# Designing a minibinder against an Acidimicrobiales dehydratase

The surface we are looking at belongs to a protein dehydratase from Acidimicrobiales, and it has two parts. One is the edge of a strand, with backbone groups available for hydrogen bonding. Beside it lies a largely nonpolar patch of helices and loops, with arginines at its rim. Our 87-residue minibinder lays its first strand along that edge and sets its second helix on the patch, with its third helix and tail alongside.

Target sequence: MIELSPLIGTDIPTLTINSVDESRMKTMAALLRDPYPVHWDHEANKQIGIGNKVINQGPLNLSYIANMLIYWQGPTCIKRLKAKFLKPVFGGDTVIAGGKVLEVLDDASSLVNCDIWLSRDQQTVVSGVAEIIITRK

Starting binder: GEIDLDLNKKFAHPNDPEEFVKFFEEMIKEIESSDDEEAEKKVAVAILAIAIKAAGADEKEVIEAASRFVEAAEKKGIDVSKFYESY

Predicted complex (target, then binder):
Amino acid sequence: MIELSPLIGTDIPTLTINSVDESRMKTMAALLRDPYPVHWDHEANKQIGIGNKVINQGPLNLSYIANMLIYWQGPTCIKRLKAKFLKPVFGGDTVIAGGKVLEVLDDASSLVNCDIWLSRDQQTVVSGVAEIIITRK
Amino acid sequence: GEIDLDLNKKFAHPNDPEEFVKFFEEMIKEIESSDDEEAEKKVAVAILAIAIKAAGADEKEVIEAASRFVEAAEKKGIDVSKFYESY
């Protein structure tokens, strides 16, 4: 049985996305009836001053953090996920999902609270907290 | 924006498309039996699940299952496109 207290203060193994994939943005837009061209229309974005870039959807940005957590503690680990979307992420960006274990919320259910973030060029673009069930074997 | 998701569901591992298909099929049944407020919460979780899979490889079976979920949400009167406003 793994004790939870030694996890406090430790870093979650990071997940690096070397280049945010614009084709995934189109898949998301098609599935979810996305009405916002900033996620798929380079020409419209040029007209509003963003340049020849597309902005990644919030759910995709959050998904990198979620995948970091799932690779760390498995597909059932995420109990609660809170996040703020602070800066846009563009197609082609390199982003890194990271986190840190903050405290034990409930030892009986193996529940910990974690800081989580998505960063680009050492700047936070998404920040939040996650309640994670730790696998204790 | 800002999001706060209360997850009481198993997500699928990004490498396991069969688990994603099962996840979406279960979510369809759940929203069909939920009141409007609860169904909207489940749609928000499902949008993250769609993004988790879209962040990985495109698999036809998972795309089709996700599309069936979106259709079920729309039949229940939920406008899935409005959930982008929270993200």
């Amino acid at each position: 049985m793994i004790e939870l207290s030694p996890l406090i203060g430790t870093d979650i193994p990071t997940l690096t996305i070397n280049s945010v994939d614009e084709s995934r943005m189109k898949t998301m837009a098609a599935l979810l009836r996305d009405p916002y061209p900033v996620h798929w229309d380079h020409e419209a974005n040029k007209q509003i001053g963003i340049g020849n870039k597309v902005i990644n959807q919030g759910p995709l940005n959050l998904s990198y953090i979620a995948n970091m957590l799932i690779y760390w503690q498995g597909p059932t680990c995420i109990k609660r996920l809170k996040a703020k979307f602070l800066k846009p992420v563009f197609g082609g960006d390199t982003v890194i999902a990271g986190g840190k274990v903050l405290e034990v919320l409930d030892d009986a259910s193996s529940l910990v609270n974690c800081d989580i973030w998505l960063s680009r060029d050492q700047q936070t673009v998404v920040s939040g907290v996650a309640e994670i069930i730790i696998t204790r074997k | 924006g800002e999001i706060d998701l209360d997850l009481n569901k198993k997500f699928a591992h990004p490498n396991d498309p069969e688990e994603f298909v099962k996840f979406f099929e279960e979510m369809i049944k759940e929203i069909e039996s939920s009141d409007d407020e609860e169904a909207e919460k489940k749609v928000a979780v499902a949008i993250l699940a769609i993004a988790i899979k879209a962040a990985g490889a495109d698999e036809k079976e998972v795309i089709e299952a996700a599309s069936r979920f979106v259709e079920a949400a729309e039949k229940k009167g939920i406008d899935v496109s409005k959930f982008y406003e929270s993200y």

Every structure here is a model, and every binding outcome is predicted from those models rather than measured. Each trial makes one mutation in the binder and is compared with the baseline, the best design so far.

## 1. E2D

We begin on the binder's first strand, where E2 rests against target K84, and shorten it to aspartate. The calculation is indifferent. D2 still meets K84 and keeps the negative charge, so the extra length of glutamate seems unnecessary. The starting design remains the baseline.

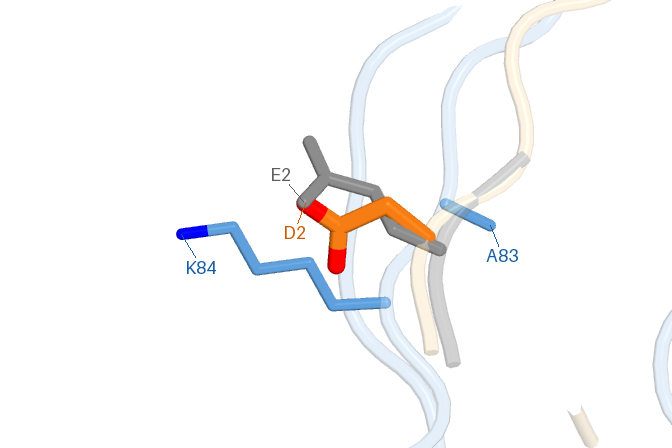
E2D near target A83 and K84, with the old side chain gray, the new one orange and target residues blue. In every panel, a dashed line is a polar contact in that particular model; some don't hold up in repeat predictions, and the text doesn't count them.

## 2. S81T

Binder S81 sits in the tail, grazing target L32, R33 and P35. Making it threonine is computed to be neutral. T81 only brushes L32 and R33, so the added methyl group apparently finds little to do, and we keep serine.

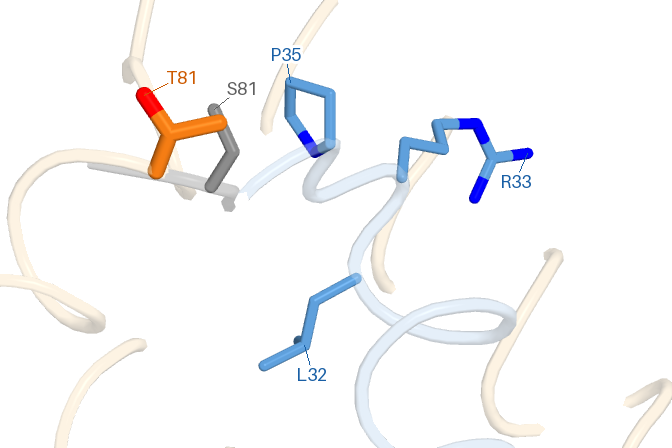
S81T beside target L32, R33 and P35.

## 3. I3V

On the strand, binder I3 makes a backbone hydrogen bond with target A83 and leans on A83 and F85. Valine, one carbon smaller, is neither favored nor disfavored.

V3 keeps the hydrogen bond and the F85 contact but gives up packing against A83. Elsewhere, binder L7 reaches target R80 and binder L48 reaches target A66. Valine suits strands, and it seems to preserve what matters here. The baseline stands.

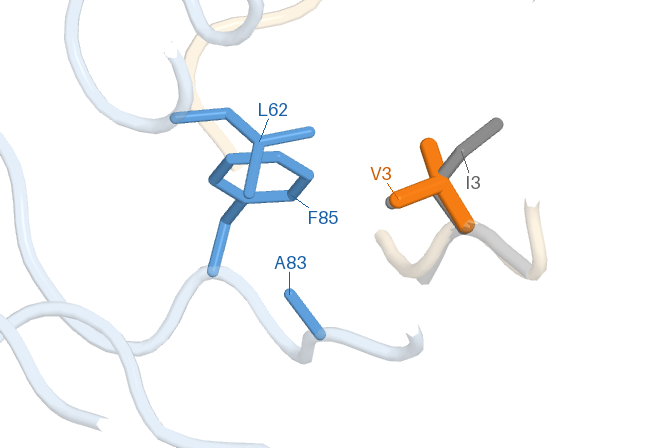
I3V with target L62, A83 and F85.

## 4. F11G

Now we remove a whole aromatic ring. Binder F11, in the loop after the strand, lies against target I70. With glycine in its place, the computed outcome hardly moves.

G11 merely skims target P75 and T76, while binder K9 gains a backbone hydrogen bond with target I78. That bond may offset the lost ring, or the ring may have contributed little. We keep F11.

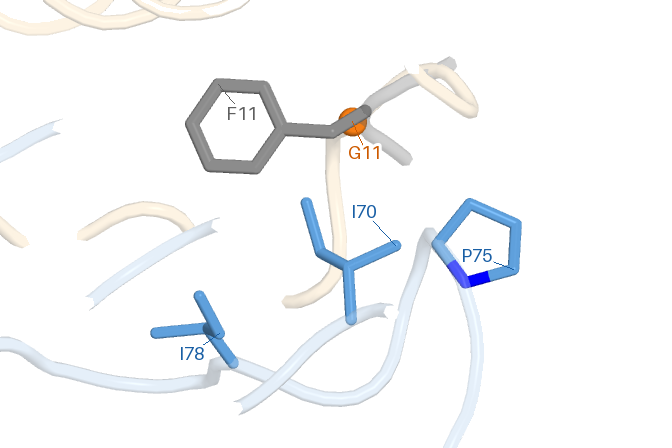
F11G near target I70, P75 and I78.

## 5. E71Q

Binder E71, on the third helix, has only a glancing contact with target R33. Glutamine removes its charge, and the calculation shows no preference. Q71 is just as peripheral, which suggests that this charge is too loosely engaged to matter. The baseline is unchanged.

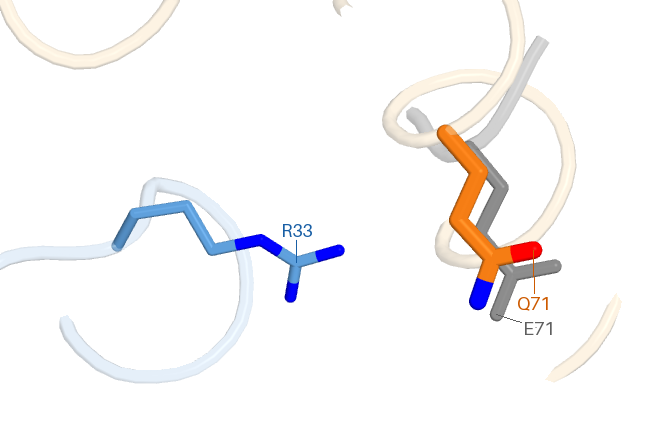
E71Q near target R33.

## 6. E2A

We return to binder E2, which lies against target K84, and cut it back to alanine. This is computed to make no real difference. A2 only grazes target A83, K84 and F85, and binder A54 loses its contact with target M28. Neither the charge nor the K84 contact appears essential, and the mutation is set aside.

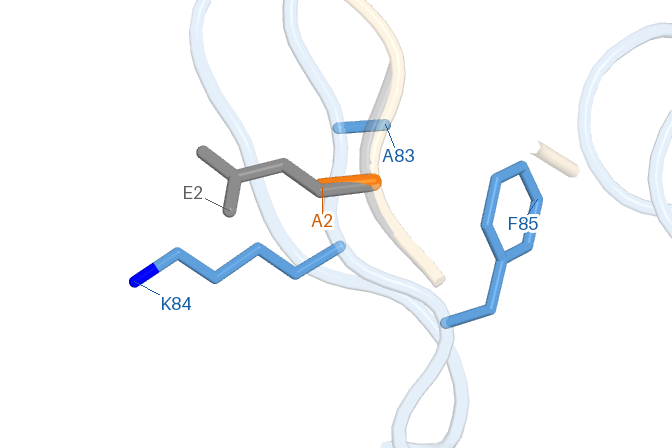
E2A beside target A83, K84 and F85.

## 7. K10M

Binder K10 is a loop residue just within reach of target T76. Methionine, similarly long but uncharged, comes out level with the baseline. M10 brushes target P75 and T76, and binder L7 picks up target R80. The new side chain probably buries too little surface to help, so lysine stays.

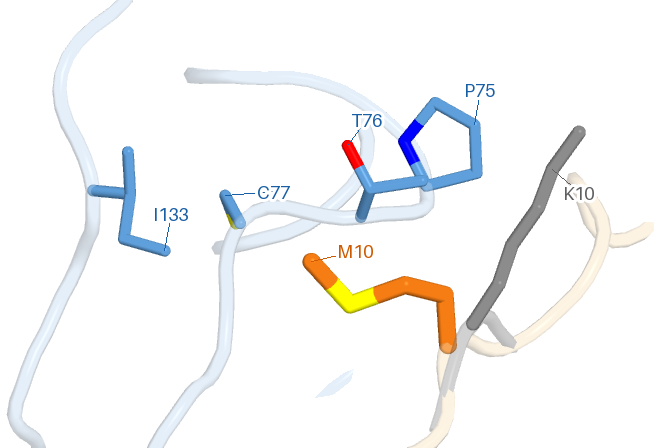
K10M near target P75, T76, C77 and I133.

## 8. L5K

Further along the strand, binder L5 forms a backbone hydrogen bond with target L81. We replace it with lysine, and the mutation is strongly disfavored by the calculation.

K5 has only faint contact with target K79, R80 and L81, and the hydrogen bond is gone. Lysine has the same backbone groups as leucine, so the side chain is presumably unsettling the strand. A charge may be poorly accommodated where a nonpolar group sat. We keep L5.

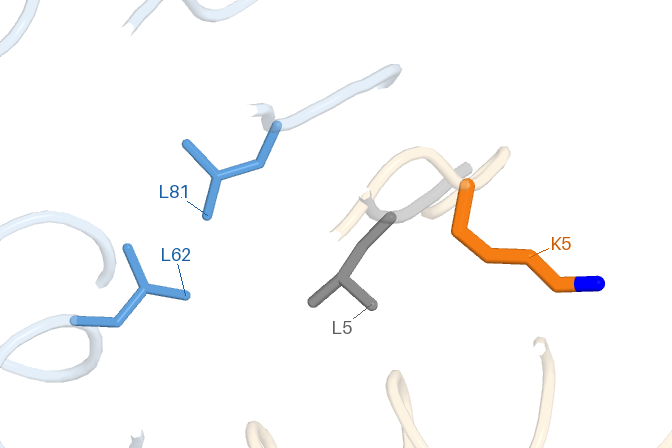
L5K with target L62 and L81.

## 9. V80L

In the binder's tail, V80 sits against target L32. Extending it to leucine is computed to be favorable.

Curiously, L80 itself only grazes L32, and the gains appear elsewhere. Binder Y84 adds a hydrogen bond to the backbone of target L32, binder L7 meets target R80, and binder L48 meets target A66. Meanwhile binder A54 loses target M28, and Y84 loses target Q57. Leucine may therefore act indirectly, by adjusting how the tail and helices settle. V80L joins the baseline.

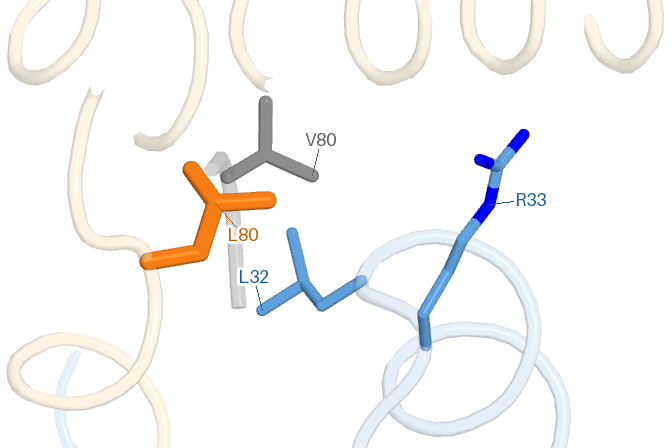
V80L beside target L32 and R33.

## 10. E74A

On the third helix, binder E74 lies against target R33 and forms a salt bridge with it. Substituting alanine is neutral in the calculation, even though A74 has no lasting contact with the target. Salt bridges near solvent often yield little, because both charges are already well hydrated, and that may apply here. E74 stays.

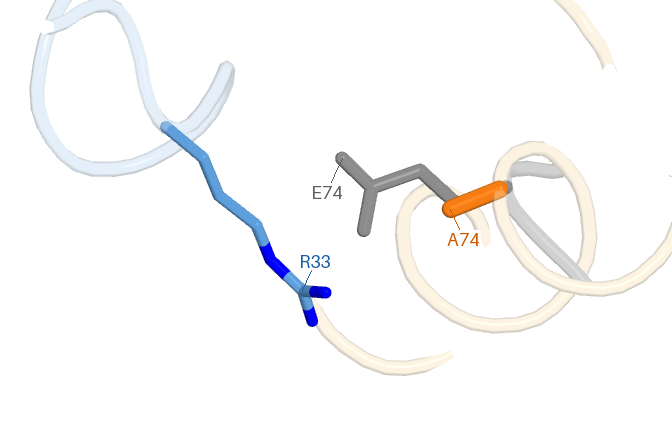
E74A near target R33.

## 11. E2M

Next, binder E2, still against target K84, becomes methionine. The calculation favors neither version. M2 keeps the contact, plausibly along the lysine's hydrocarbon stem. In the tail, binder Y87 gains target L86 while binder Y84 loses target Y36. Position 2 seems insensitive to charge, and the baseline holds.

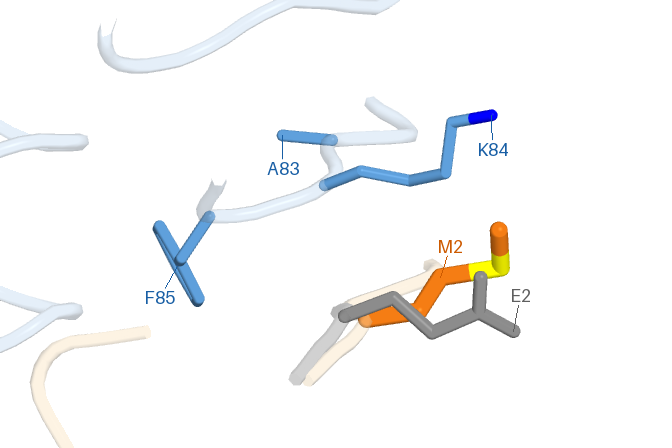
E2M with target A83, K84 and F85.

## 12. D4A

Binder D4, on the strand, forms a salt bridge with target R80 and touches target K82. Trimming it to alanine leaves the computed outcome about where it was.

A4 retains the K82 contact, and binder D6 now forms a salt bridge with R80. Binder K10 also reaches target T76. A neighboring acid may be covering for the missing one, so we cannot conclude that R80 needs no partner. We keep D4.

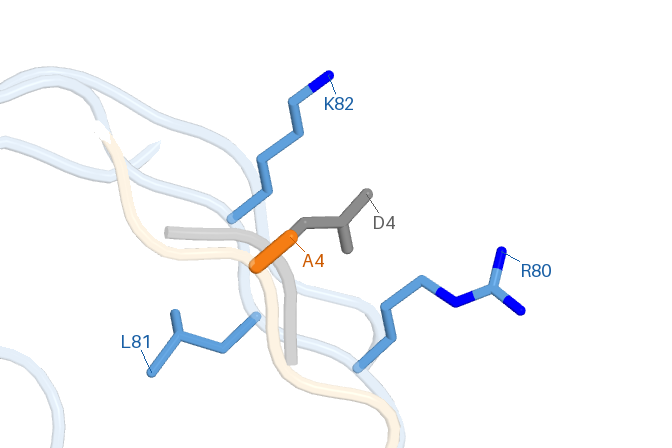
D4A beside target R80, L81 and K82.

## 13. F83L

Binder F83, in the tail, lightly touches target L32, Q57 and P59. Leucine here is computed to be about as good.

L83 has no persistent target contact, and its neighbors rearrange. Binder L80 settles against target L32, while binder Y84 gains target P59 but loses its packing against L32 and its hydrogen bonds to the backbone of target L32 and R33. The tail seems to have more than one comparable arrangement. F83 is retained.

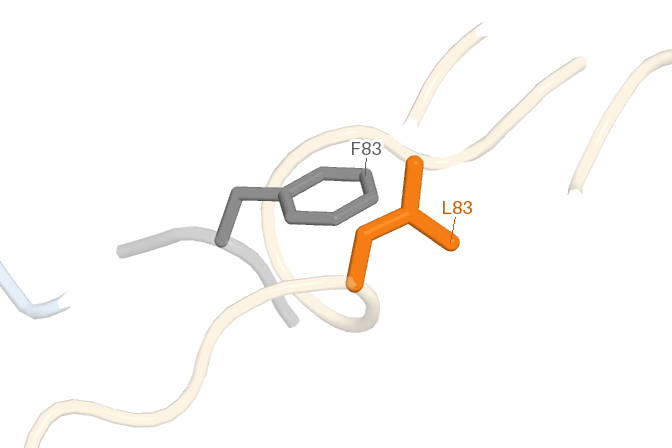
F83L, with the old binder overlaid on the new pose and no target residue near enough to draw.

## 14. E2S

Now binder E2, the neighbor of target K84, becomes a small, polar serine. Again the calculation registers no real change. S2 still touches K84, binder S86 gains a hydrogen bond to the backbone of target N56, and binder Y84 loses target Y36. This fits a position with little side-chain preference, and the baseline stays as it is.

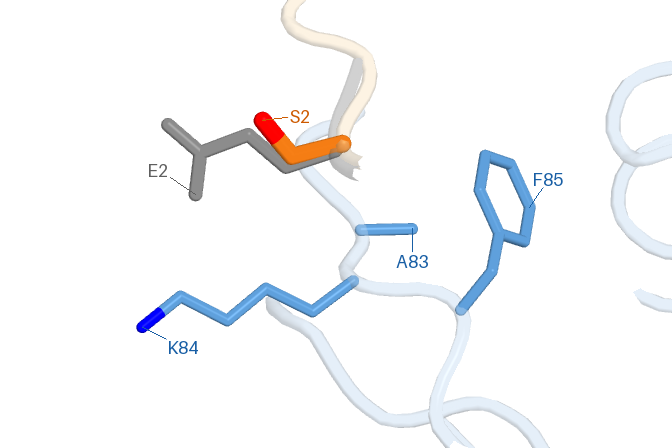
E2S near target A83, K84 and F85.

## 15. E85M

In the tail, binder E85 makes a backbone hydrogen bond with target G58. The switch to methionine is neither favored nor disfavored. M85 preserves that bond and rests against target Y36, but binder Y84 loses its own contact with Y36. One contact may simply replace the other, and we do not carry the mutation forward.

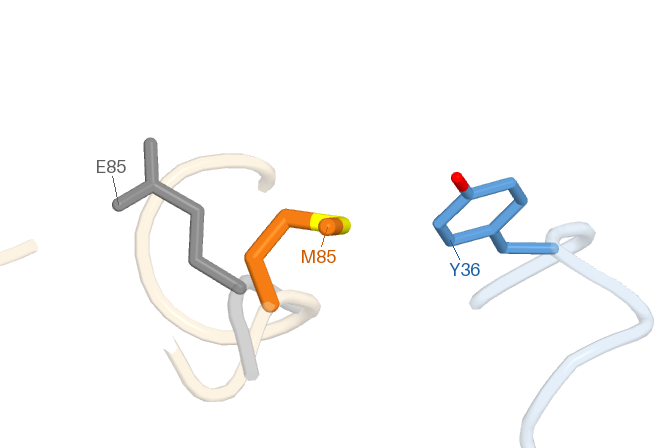
E85M beside target Y36.

## 16. I3W

In the current baseline, binder I3 contacts target L62 and F85 and hydrogen-bonds to target A83 through the backbone. Tryptophan adds considerable bulk, yet the computed result is essentially the same.

W3 keeps those interactions and extends to target P59. Binder K10 gains target T76, and binder L7 loses target R80. There appears to be room for the ring but no reward for it, so isoleucine stays.

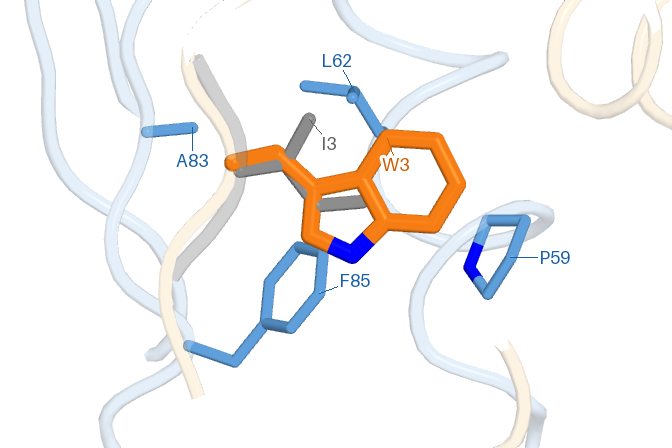
I3W among target P59, L62, A83 and F85.

## 17. I3M

We take the same binder I3, against target L62 and F85 and paired with A83, and try flexible methionine. The calculation rates the two about equally. M3 holds these contacts and adds target P59, while binder S86 hydrogen-bonds to the backbone of target N56. Nonpolar side chains of quite different sizes seem to serve here. The baseline is unchanged.

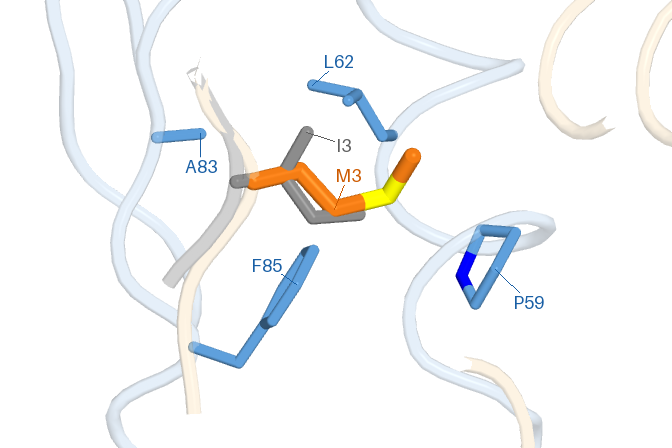
I3M among target P59, L62, A83 and F85.

## 18. L5E

Binder L5, whose backbone pairs with target L81, now becomes glutamate. This is computed to be unfavorable.

E5 makes no sustained contact with the target. Binder E2 also loses target K84, binder L7 loses target R80, and binder Y84 loses target Y36. Since both lysine and glutamate cost the L81 hydrogen bond, the likely problem is a charged group of either sign replacing leucine. L5 stays.

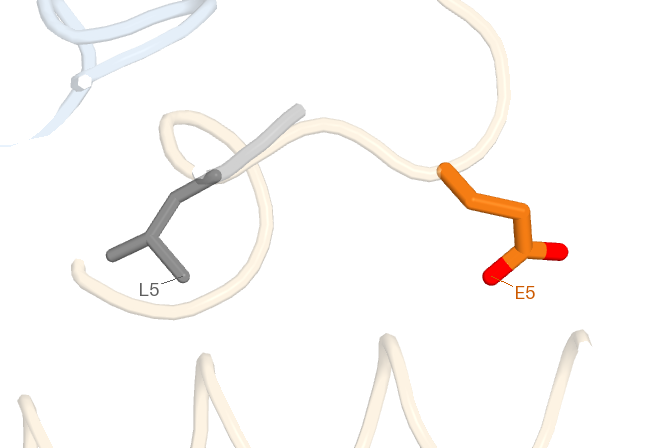
L5E, with the old binder overlaid on the new pose and no target residue close enough to show.

## 19. E85Y

We return to binder E85, with its backbone hydrogen bond to target G58, and put in tyrosine. The mutation is favored by the calculation.

Y85 keeps that bond and adds no new target contact, so the contacts do not explain the gain. Removing the charge is unlikely to be the whole story, because methionine was neutral. The ring might help shape the tail, but that is conjecture. E85Y enters the baseline.

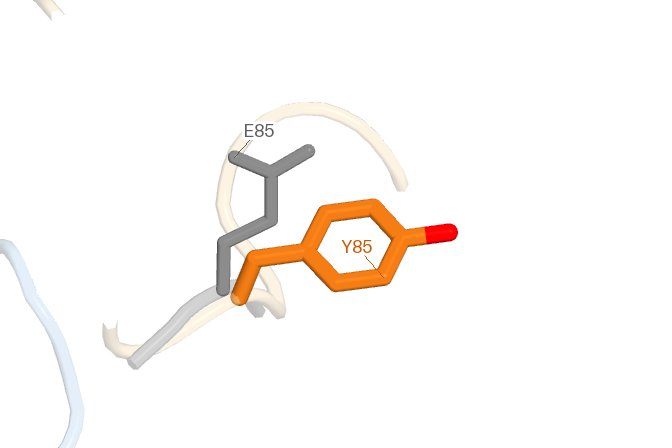
E85Y, with no target residue close enough to draw.

## What this target asks of a binder

The best design carries V80L and E85Y. It is computed to be far more favorable than the start, and its interface is predicted with confidence.

Final binder: GEIDLDLNKKFAHPNDPEEFVKFFEEMIKEIESSDDEEAEKKVAVAILAIAIKAAGADEKEVIEAASRFVEAAEKKGIDLSKFYYSY

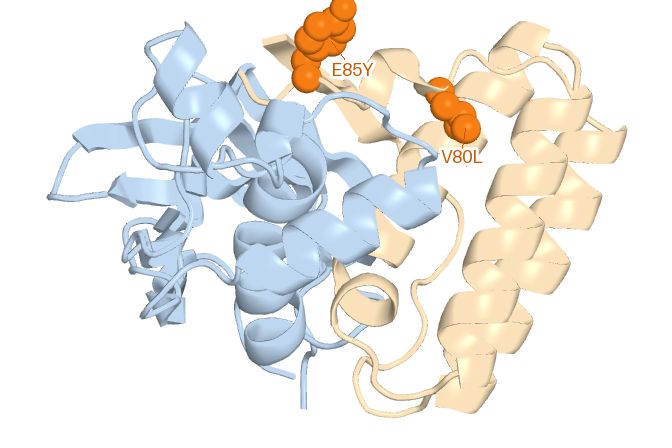
The final complex, with the target pale blue, the binder pale orange and the mutated side chains as orange spheres.

The predictions favor an intact strand pairing, with binder G1, I3, L5 and L7 bonded through the backbone to target F85, A83, L81 and K79. Keep leucine at binder position 5 and avoid charge there. Position 3 accepts nonpolar side chains from valine to tryptophan, and position 2 tolerates every replacement tried.

On the second helix, binder I47, L48, I50, A51, I52 and A55 cover target M28, L32, P59, L60, L62, S63 and A66. Nonpolar side chains suit this patch in the models, although no trial tests these positions.

In the tail, the predictions favor leucine at binder position 80 and tyrosine at 85, possibly for indirect reasons. Nearby, binder Y84 lies along target L32 to P35, and binder Y87 meets target F85, K87 and P88. The salt bridges from binder D4 and E74 to target R80 and R33 can each be removed alone at little predicted cost. For this target, the calculation favors protecting the strand pairing and refining the tail, and an added contact does not by itself promise a better design.